An arginine on a short helix marked the site on this target, a MoaD/ThiS family protein from Chloroflexota. The binder was an antibody Fv. All structures and binding effects described here came from computation rather than measurement.

Target sequence: MATVRIPSPLRRYTNGQSKVESSGASVNEIIESLEAQYPGVKARLCDDSGQIKRYVNVFVNDEEIRTLQGGDTPVGDKDEVSIIPAMAGGQS

Starting design: VH: EVQLVQSGAEVKKPGASVKVSCKASGYTFTKFAMHWVRQAPGQGLEWIGYISPKDGEATYARKFQGRVTMTADTSTSTVYMELSSLRSEDTAVYYCARTENIPETGFAYWGQGTLVTVSS VL: DVQVTQSPSSLSASVGDRVTITCRSSQSKSWLSDDNDLSWYLHKPGKAPQLLIYEVSKRESGVPDRFSGSGSGTDFTLTISSLQPEDFATYYCQQDYDDIYTFGQGTKVEIK

Predicted structure:
């Protein structure tokens, strides 16, 4: 399973955990598996069409997926997927 | 029935540490974070932080960062809160608390409270 | 940090009165949440706090319907439609914003 880093605004969905394990061969599959474990989290990350929201940055290791294959970006068992909000002024 | 049962009252001198326990029953211990809240005499409620018992990760309010440590023992379903370098203003009733559901919302379940007295 | 301010700090009222308590947050919303998660508690000396309202307006099980919550953005209100003798207590609002939990300073309600 890959490790997913959960940003502070989402931790109420993941029982206060900042890192969780999720299975899947792509970022999209990781998000689906994450939703299965933590209901409601996908609605915060994706729009109604299933696309990752423009205010949500996702990294596989240190590479932002929009520079790669987007939601189809491959994810391996040793990879770290980071979910990072891009909202100005939101975090301290 | 969800129950949170805390350890008994403590009397400490300034500069000491105190460790308060909160034993949980009636639910899957690792499913919910455990929060700590205190109230000093004549003061309001003050959030201290929480621990996630599944991975032992804790988050603390900025005011308590560096003086508080929370731990969880999954074998006994017990959370501990240790506050160090005690001062007289740390005299308070300390509560453990848990939210009703996931995602986390308001604190529906509370321990009975533990009075910690710091006297010089 | 989020700051949460209640008003008034205290009030006196008679049984049967309508009581209104307000809570204002320094933060209006997070891009990952449409509304703040705001709760209201009743607290009496010697007892643990009691959750009254969660998610702004949802009444906790077993809480009488004379208690209601409302608001949006940064401004929130607890209303007690007809004050009862058992309602004298200190009331707290509490906001969950970006994994930080902040209580208001409290409102003491005294029965005349």
């Amino acid at each position: 399973m890959a490790t997913v880093r959960i940003p502070s605004p989402l931790r109420r969905y993941t029982n206060g955990q900042s890192k969780v394990e999720s299975s899947g061969a792509s970022v999209n599959e990781i998000i689906e598996s994450l939703e299965a474990q933590y209901p409601g989290v996908k609605a915060r990350l994706c729009d109604d069409s299933g696309q990752i929201k423009r205010y949500v940055n996702v990294f596989v290791n240190d590479e932002e997926i929009r520079t790669l294959q987007g939601g189809d970006t491959p994810v391996g068992d040793k990879d770290e997927v980071s979910i990072i909000p891009a909202m100005a002024g939101g975090q301290s | 029935e969800v129950q949170l049962v805390q350890s008994g009252a403590e009397v400490k001198k300034p500069g000491a540490s105190v460790k308060v326990s909160c034993k949980a029953s009636g639910y899957t211990f690792t499913k919910f974070a455990m929060h700590w809240v205190r109230q000093a005499p004549g003061q309001g409620l003050e959030w201290i932080g929480y621990i996630s018992p599944k991975d032992g990760e804790a988050t603390y309010a900025r005011k308590f960062q560096g003086r508080v440590t929370m731990t969880a023992d999954t074998s006994t379903s017990t959370v501990y809160m240790e506050l160090s370098s005690l001062r007289s203003e740390d005299t308070a009733v300390y509560y453990c608390a848990r939210t009703e559901n996931i995602p986390e919302t308001g604190f529906a379940y509370w321990g009975q409270g533990t009075l910690v007295t710091v006297s010089s | 940090d989020v700051q949460v301010t209640q008003s008034p700090s205290s009030l006196s009222a008679s049984v049967g009165d309508r009581v209104t308590i307000t809570c204002r947050s320094s933060q209006s919303k997070s891009w990952l949440s449409d509304d703040n998660d705001l709760s209201w508690y009743l607290h009496k000396p010697g007892k643990a706090p009691q959750l009254l309202i969660y998610e702004v307006s949802k009444r906790e099980s077993g809480v009488p319907d004379r208690f209601s919550g409302s608001g949006s953005g940064t401004d929130f209100t607890l209303t007690i439609s007809s004050l009862q003798p058992e309602d004298f207590a200190t009331y707290y609002c509490q906001q969950d914003y970006d994994d930080i939990y902040t209580f208001g300073q409290g409102t003491k309600v005294e029965i005349k």

Numbering is sequential along each chain, not by an antibody scheme. At the start, that arginine, target Arg12, formed salt bridges with light-chain Asp37 and Asp96. The heavy chain covered the target's Asn15 to Ser18 loop, while the light chain lay against target Pro9, Leu10, Tyr55 and Pro85. Each design was built on and compared with the best one so far, called the reference.

Design 1 changed heavy-chain Tyr50 to His and Asp55 to Glu, both in CDR-H2, and predicted binding was about the same. The histidine still rested on target Gly16 but lost the tyrosine's hydrogen bond to that backbone. The longer acid, like the original, only grazed target Gln17 and Lys19. Although light-chain Asp35 gained a hydrogen bond to target Tyr13, the starting design remained the reference.

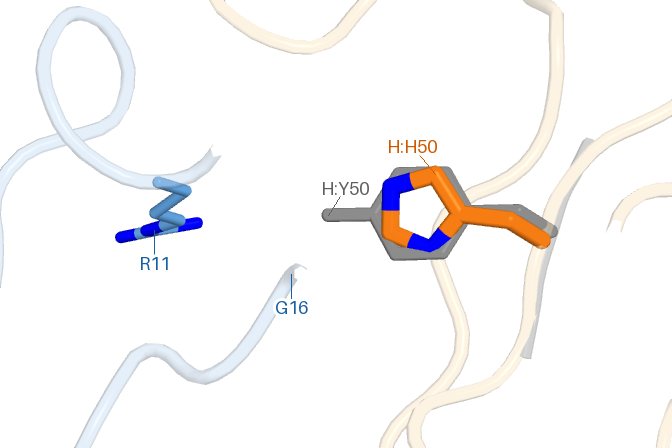
Heavy-chain Tyr50 to His is shown beside target Arg11 and Gly16, with the old side chain gray, the new one orange and target residues blue. Dashes in these pictures mark polar contacts in a single prediction; only those that persist from model to model count as bonds in the text.

Design 2, with heavy-chain Pro103 to Glu and light-chain Asp99 to Asn, was predicted to bind far worse. The CDR-H3 proline had lain against target Arg12 and Tyr13, and the CDR-L3 aspartate against target Ser8 and Arg11. The variant could not be placed reliably. Losing either a rigid ring or a negative charge near an arginine may have been responsible.

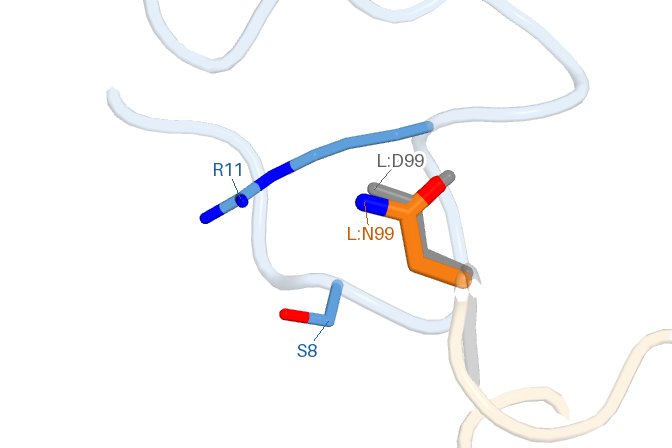
Light-chain Asp99 to Asn is overlaid on the earlier design's pose, near target Ser8 and Arg11.

In design 3, heavy-chain Tyr50 to Thr alone came out far behind in the prediction. No dependable binding orientation emerged. Since histidine had been tolerated without the hydrogen bond, the position probably needed a flat ring against target Gly16, whose lack of a side chain leaves its backbone accessible.

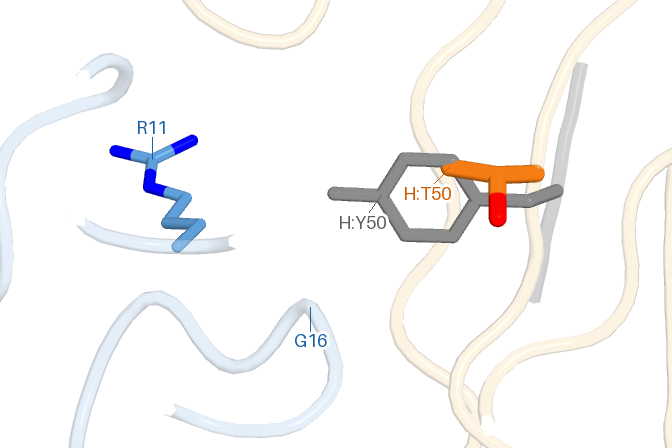
Heavy-chain Tyr50 to Thr appears with target Arg11 and Gly16.

Heavy-chain Lys54 to Gly, in design 4, was expected to hurt. This CDR-H2 lysine had only brushed target Gln17 and Tyr38. Glycine kept a faint contact with the glutamine, against which heavy-chain Asp55 now settled. The contacts did not explain the loss, though glycine may have loosened the loop.

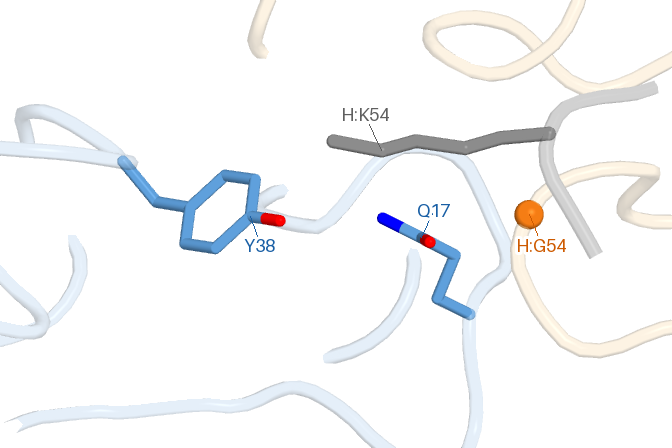
Heavy-chain Lys54 to Gly is drawn with target Gln17 and Tyr38.

Design 5 combined heavy-chain Ser52 to Asn with heavy-chain Ile102 to Gly, and predicted binding was weaker. Both original residues had met target Asn15, the serine by a hydrogen bond to its backbone and the isoleucine by packing. The new complex was too uncertain to interpret, so crowding in CDR-H2 and lost packing in CDR-H3 both remained possible causes.

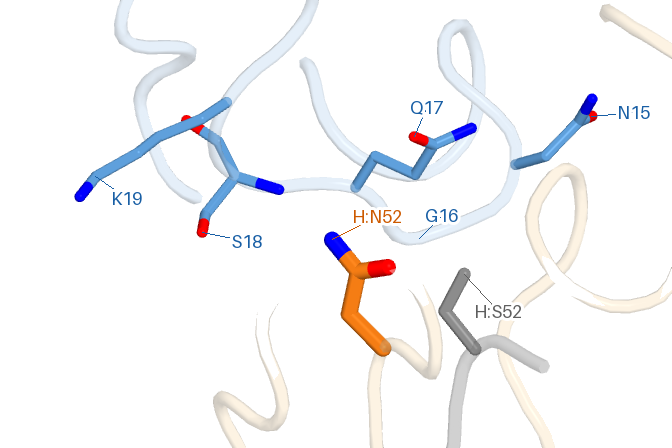
Heavy-chain Ser52 to Asn is shown along target Asn15 through Lys19.

Design 6 changed heavy-chain Glu104 to Gly and came out level in the prediction. Glycine kept the main-chain hydrogen bond between CDR-H3 and target Arg12 but gave up the other contacts with that arginine, and heavy-chain Tyr50 lost its hydrogen bond to target Gly16. The glutamate side chain seemed to contribute little, and the reference was unchanged.

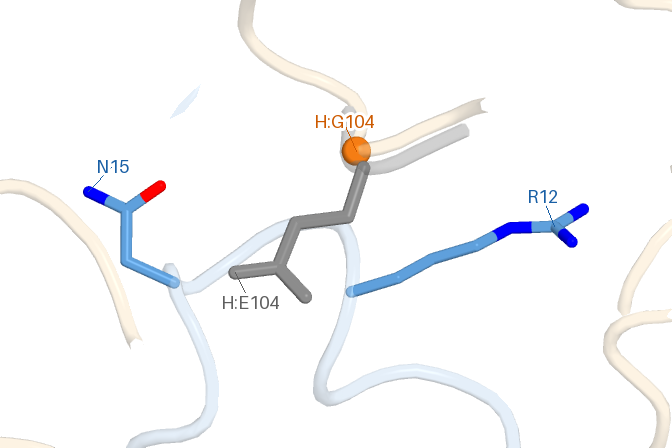
Heavy-chain Glu104 to Gly appears beside target Arg12 and Asn15.

Design 7, with heavy-chain Ala33 to Pro and light-chain Val56 to Ala, was predicted to bind better. In CDR-H1, proline fitted against target Asn15, which alanine had scarcely reached. CDR-H3 also shifted its contacts: heavy-chain Ile102 met target Tyr13, and the backbone of heavy-chain Pro103 bonded to target Arg12 as heavy-chain Glu104 let go. The CDR-L2 position had no lasting target contact before or after, making the proline's packing and rigidity the likelier cause, although it was not tested alone. Both replacements entered the reference.

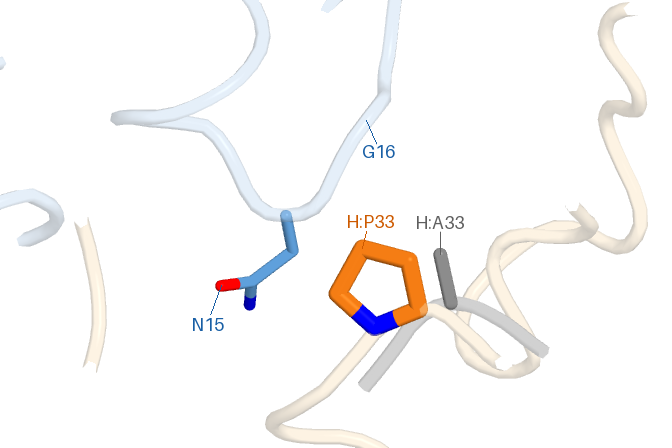
Heavy-chain Ala33 to Pro is drawn with target Asn15 and Gly16.

Heavy-chain Ile102 to Asp, in design 8, was expected to hurt greatly. The isoleucine had leaned on target Tyr13, and the variant had no trustworthy bound arrangement. A short, charged side chain was probably a poor substitute for hydrocarbon beside that aromatic ring.

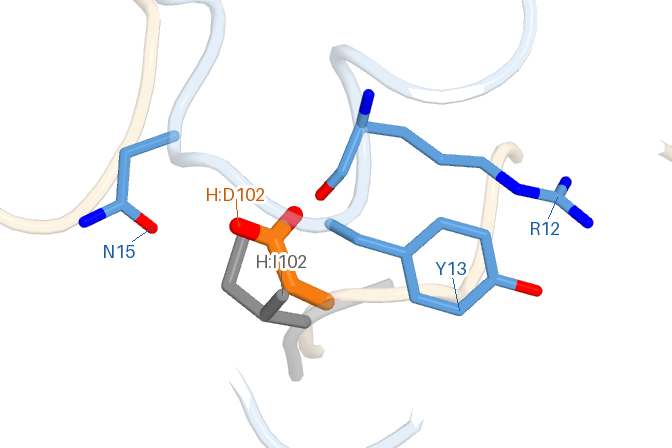
Heavy-chain Ile102 to Asp is shown among target Arg12, Tyr13 and Asn15.

Design 9 changed light-chain Trp31 to Leu and light-chain Asp96 to Leu, and it came out ahead in the prediction. In CDR-L1, tryptophan had spanned target Tyr55, Val56, Pro85 and Met87, whereas leucine met only the tyrosine. In CDR-L3, the aspartate had by then retained little contact with target Arg12, and leucine packed against that residue. Light-chain Leu32 also reached target Tyr55, light-chain Asp98 met target Ser8, and light-chain Asp99 formed a salt bridge with target Arg11. The light chain may have seated more closely overall, but neither replacement could be credited separately. Both were carried forward.

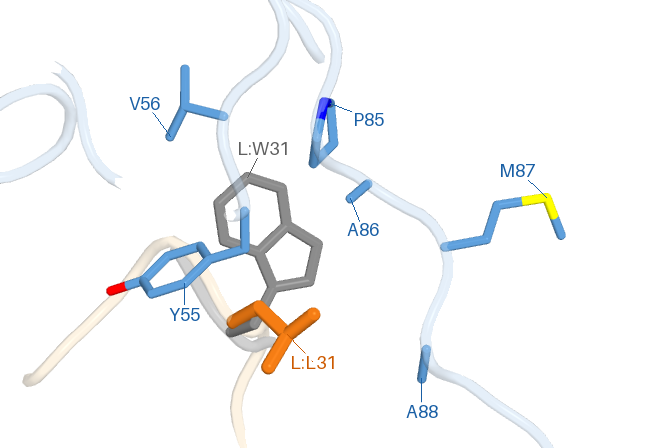
Light-chain Trp31 to Leu appears with target Tyr55, Val56 and Pro85 through Ala88.

With heavy-chain Asp55 to Ser and Glu100 to Leu, design 10 left predicted binding essentially unchanged. Serine stayed against target Gln17 without the aspartate's hydrogen bond, suggesting that bond was dispensable, and heavy-chain position 100 made no steady contact in either form. Heavy-chain Glu104 regained its hold on target Arg12, while other CDR-H3 contacts with target Arg12 and Tyr13 disappeared. Neither replacement was kept.

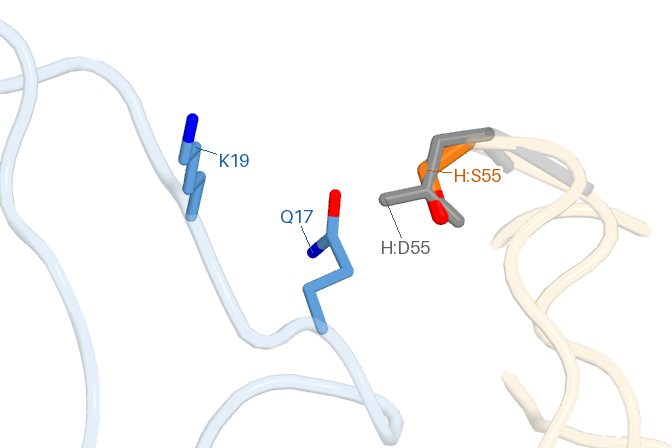
Heavy-chain Asp55 to Ser is drawn beside target Gln17 and Lys19.

Design 11 paired heavy-chain Tyr50 to His with heavy-chain Glu100 to Leu and was predicted to bind about as well as the reference, which stayed in place. Either ring covered target Gly16. CDR-H3 traded contacts just as in design 10, so the shared leucine may have rearranged that loop indirectly, with no net benefit.

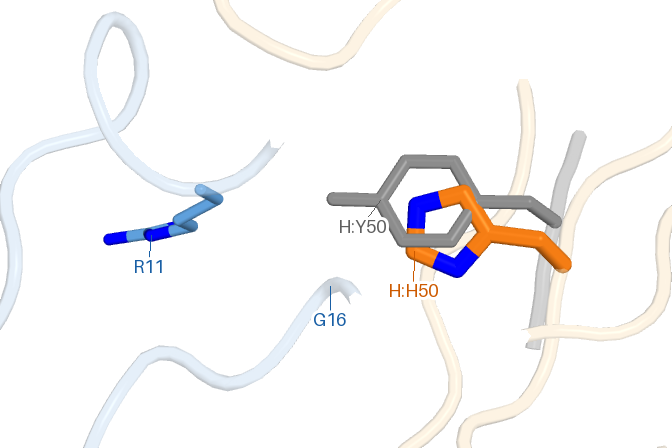
Heavy-chain Tyr50 to His is shown with target Arg11 and Gly16.

Design 12 changed light-chain Ser30 to Tyr and Leu31 back to Trp, and the prediction hardly moved. Tyrosine lay against target Pro9 as serine had. Tryptophan extended beyond target Tyr55 to Val56, Pro85 and Gly90, but light-chain Leu32 lost target Tyr55, and light-chain Asp98 exchanged its packing on target Ser8 and Pro9 for a hydrogen bond to that serine. The gains and losses apparently cancelled, and the pair was not adopted.

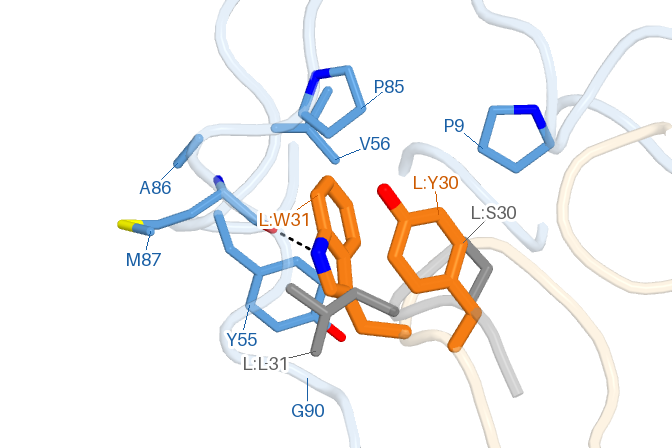
Light-chain Ser30 to Tyr and Leu31 to Trp appear near target Pro9, Tyr55, Val56 and Pro85.

In design 13, light-chain Ser30 to Tyr and Leu32 to Gly made predicted binding much weaker. The leucine had nestled among target Pro9, Leu10, Tyr55 and Pro85, while glycine merely skimmed target Arg44, Lys53 and Tyr55. The new tyrosine added target Met87, but CDR-L3 lost packing and its salt bridge to target Arg11. Because that tyrosine had been tolerated in design 12, vacating the hydrophobic patch was the more probable cause.

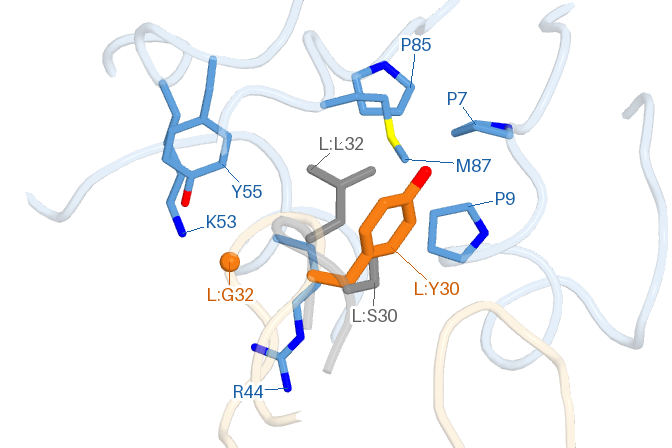
Light-chain Ser30 to Tyr and Leu32 to Gly are drawn with target Pro9, Arg44, Lys53, Tyr55, Pro85 and Met87.

Design 14, with heavy-chain Thr30 to Ile and light-chain Leu32 to Val, scored far below the reference in predicted binding. Its position on the target was unresolved. The threonine had bonded to target Asn15 through its backbone, which isoleucine could in principle also do. Valine, shorter than leucine and branched nearer the backbone, may have failed to fill the hydrophobic patch. That reading agreed with design 13, though neither design isolated the leucine.

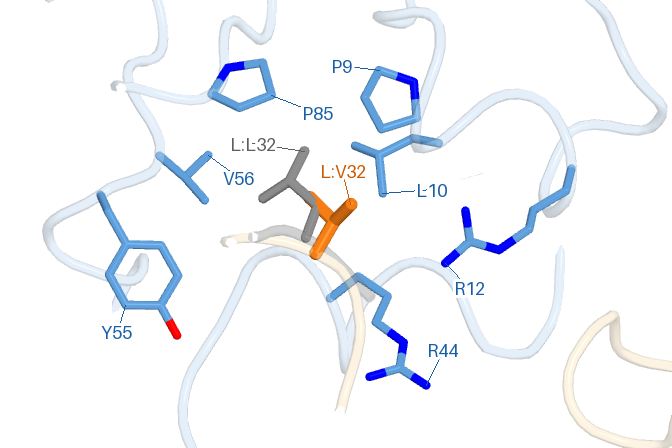
Light-chain Leu32 to Val is shown among target Pro9, Leu10, Tyr55 and Pro85.

Heavy-chain Tyr50 to His alone, in design 15, was expected neither to help nor to hurt. Histidine made only light contact with target Gly16, and light-chain Asp99 went from a salt bridge to simple packing with target Arg11. The smaller ring again seemed adequate, but the reference kept its tyrosine.

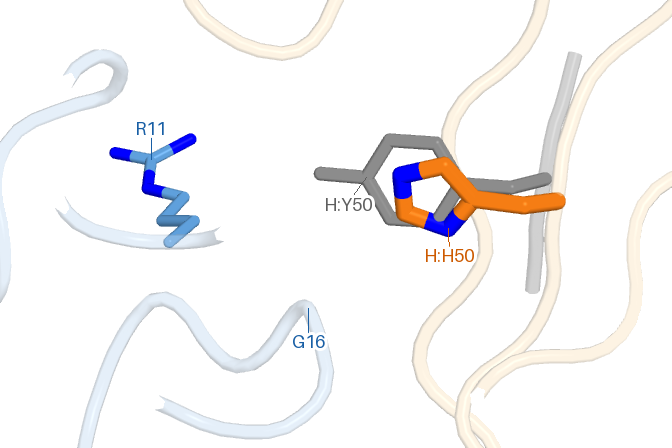
Heavy-chain Tyr50 to His appears next to target Arg11 and Gly16.

Design 16 changed heavy-chain Phe32 to Tyr and Ser52 to Asn, and it fell far behind in the prediction. The backbone hydrogen bond from the phenylalanine to target Asn15 vanished with tyrosine, although asparagine preserved the serine's bond to the same residue. Heavy-chain Lys54 and Ile102 lost their packing on target Gln17 and Tyr13, respectively. Extra bulk at either position may have displaced the loops, and both designs containing this asparagine had fared poorly.

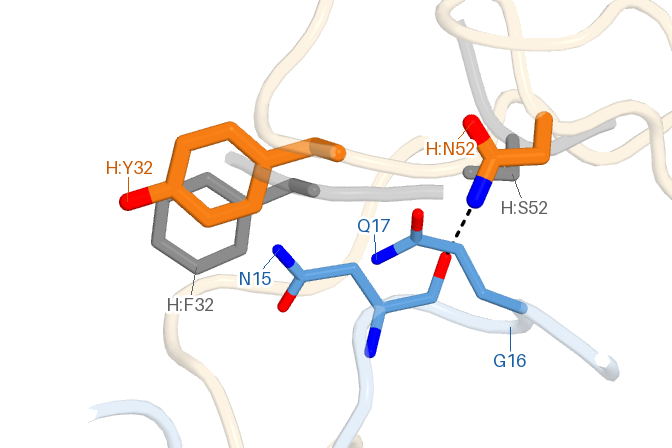
Heavy-chain Phe32 to Tyr and Ser52 to Asn are drawn with target Asn15, Gly16 and Gln17.

Design 17, with heavy-chain Pro33 to Leu and Lys54 to Arg, was predicted to bind much worse. Leucine reached target Gly16 as well as Asn15, but arginine did not retain the lysine's close fit against target Gln17. The two CDR-H3 contacts gained in design 7 also disappeared. This suggested that proline had helped organize the neighboring loop, though the arginine could have shared the blame.

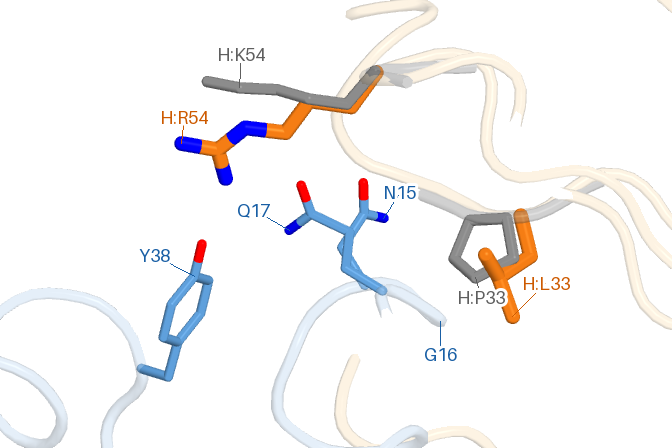
Heavy-chain Pro33 to Leu and Lys54 to Arg appear with target Asn15, Gly16, Gln17 and Tyr38.

In design 18, heavy-chain Phe32 to Ser made predicted binding stronger. The backbone hydrogen bond to target Asn15 persisted, and heavy-chain Ile102 gained packing against that residue. Since this CDR-H1 position bound through its main chain, a small side chain may have let the loops close more comfortably around the asparagine, consistent with the result for the bulkier tyrosine in design 16. The replacement was kept.

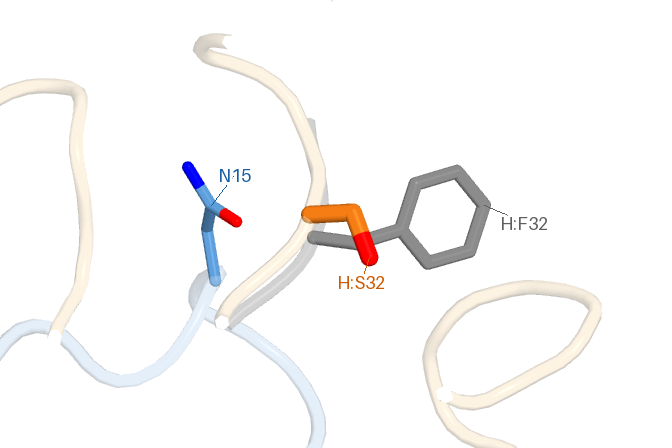
Heavy-chain Phe32 to Ser is shown beside target Asn15.

Design 18 was the best overall, with a confidently modelled interface and predicted binding far stronger than at the start. It carried heavy-chain Phe32 to Ser and Ala33 to Pro, together with light-chain Trp31 to Leu, Val56 to Ala and Asp96 to Leu.

Final design: VH: EVQLVQSGAEVKKPGASVKVSCKASGYTFTKSPMHWVRQAPGQGLEWIGYISPKDGEATYARKFQGRVTMTADTSTSTVYMELSSLRSEDTAVYYCARTENIPETGFAYWGQGTLVTVSS VL: DVQVTQSPSSLSASVGDRVTITCRSSQSKSLLSDDNDLSWYLHKPGKAPQLLIYEASKRESGVPDRFSGSGSGTDFTLTISSLQPEDFATYYCQQLYDDIYTFGQGTKVEIK

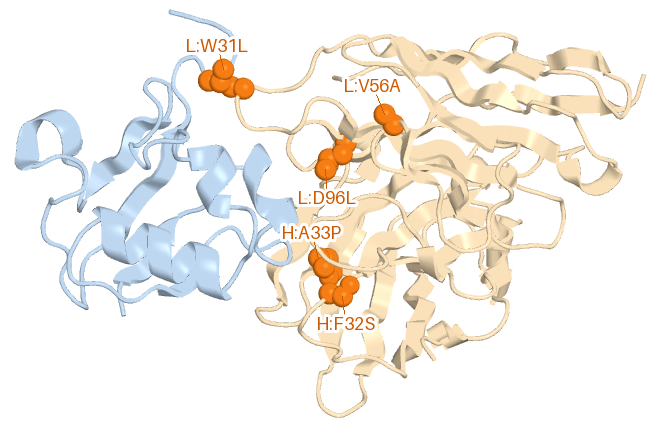
The whole final complex is shown with the target pale blue, the binder pale orange and side chains that differ from the start as orange spheres.

On the light chain, the predictions favored leucine at position 32 to fill the patch formed by target Pro9, Leu10, Tyr55 and Pro85, while light-chain position 31 accepted leucine or tryptophan. In the favored design, light-chain Asp99, Asp37 and Asp34 paired with target Arg11, Arg12 and Arg44, respectively. Target Arg12 also had nonpolar neighbors in light-chain Leu96 and heavy-chain Pro103.

Around target Asn15 and Gly16, the predictions favored small serines at heavy-chain positions 32 and 52, proline at 33, an aromatic ring at 50 and hydrophobic isoleucine at 102, with heavy-chain Lys54 retained beside target Gln17. They disfavored designs that shortened light-chain Leu32, added bulk around target Asn15, replaced heavy-chain Pro33 or Pro103, removed the ring at heavy-chain position 50, or put glycine or an acid at heavy-chain position 102, although several of these preferences rested on paired replacements.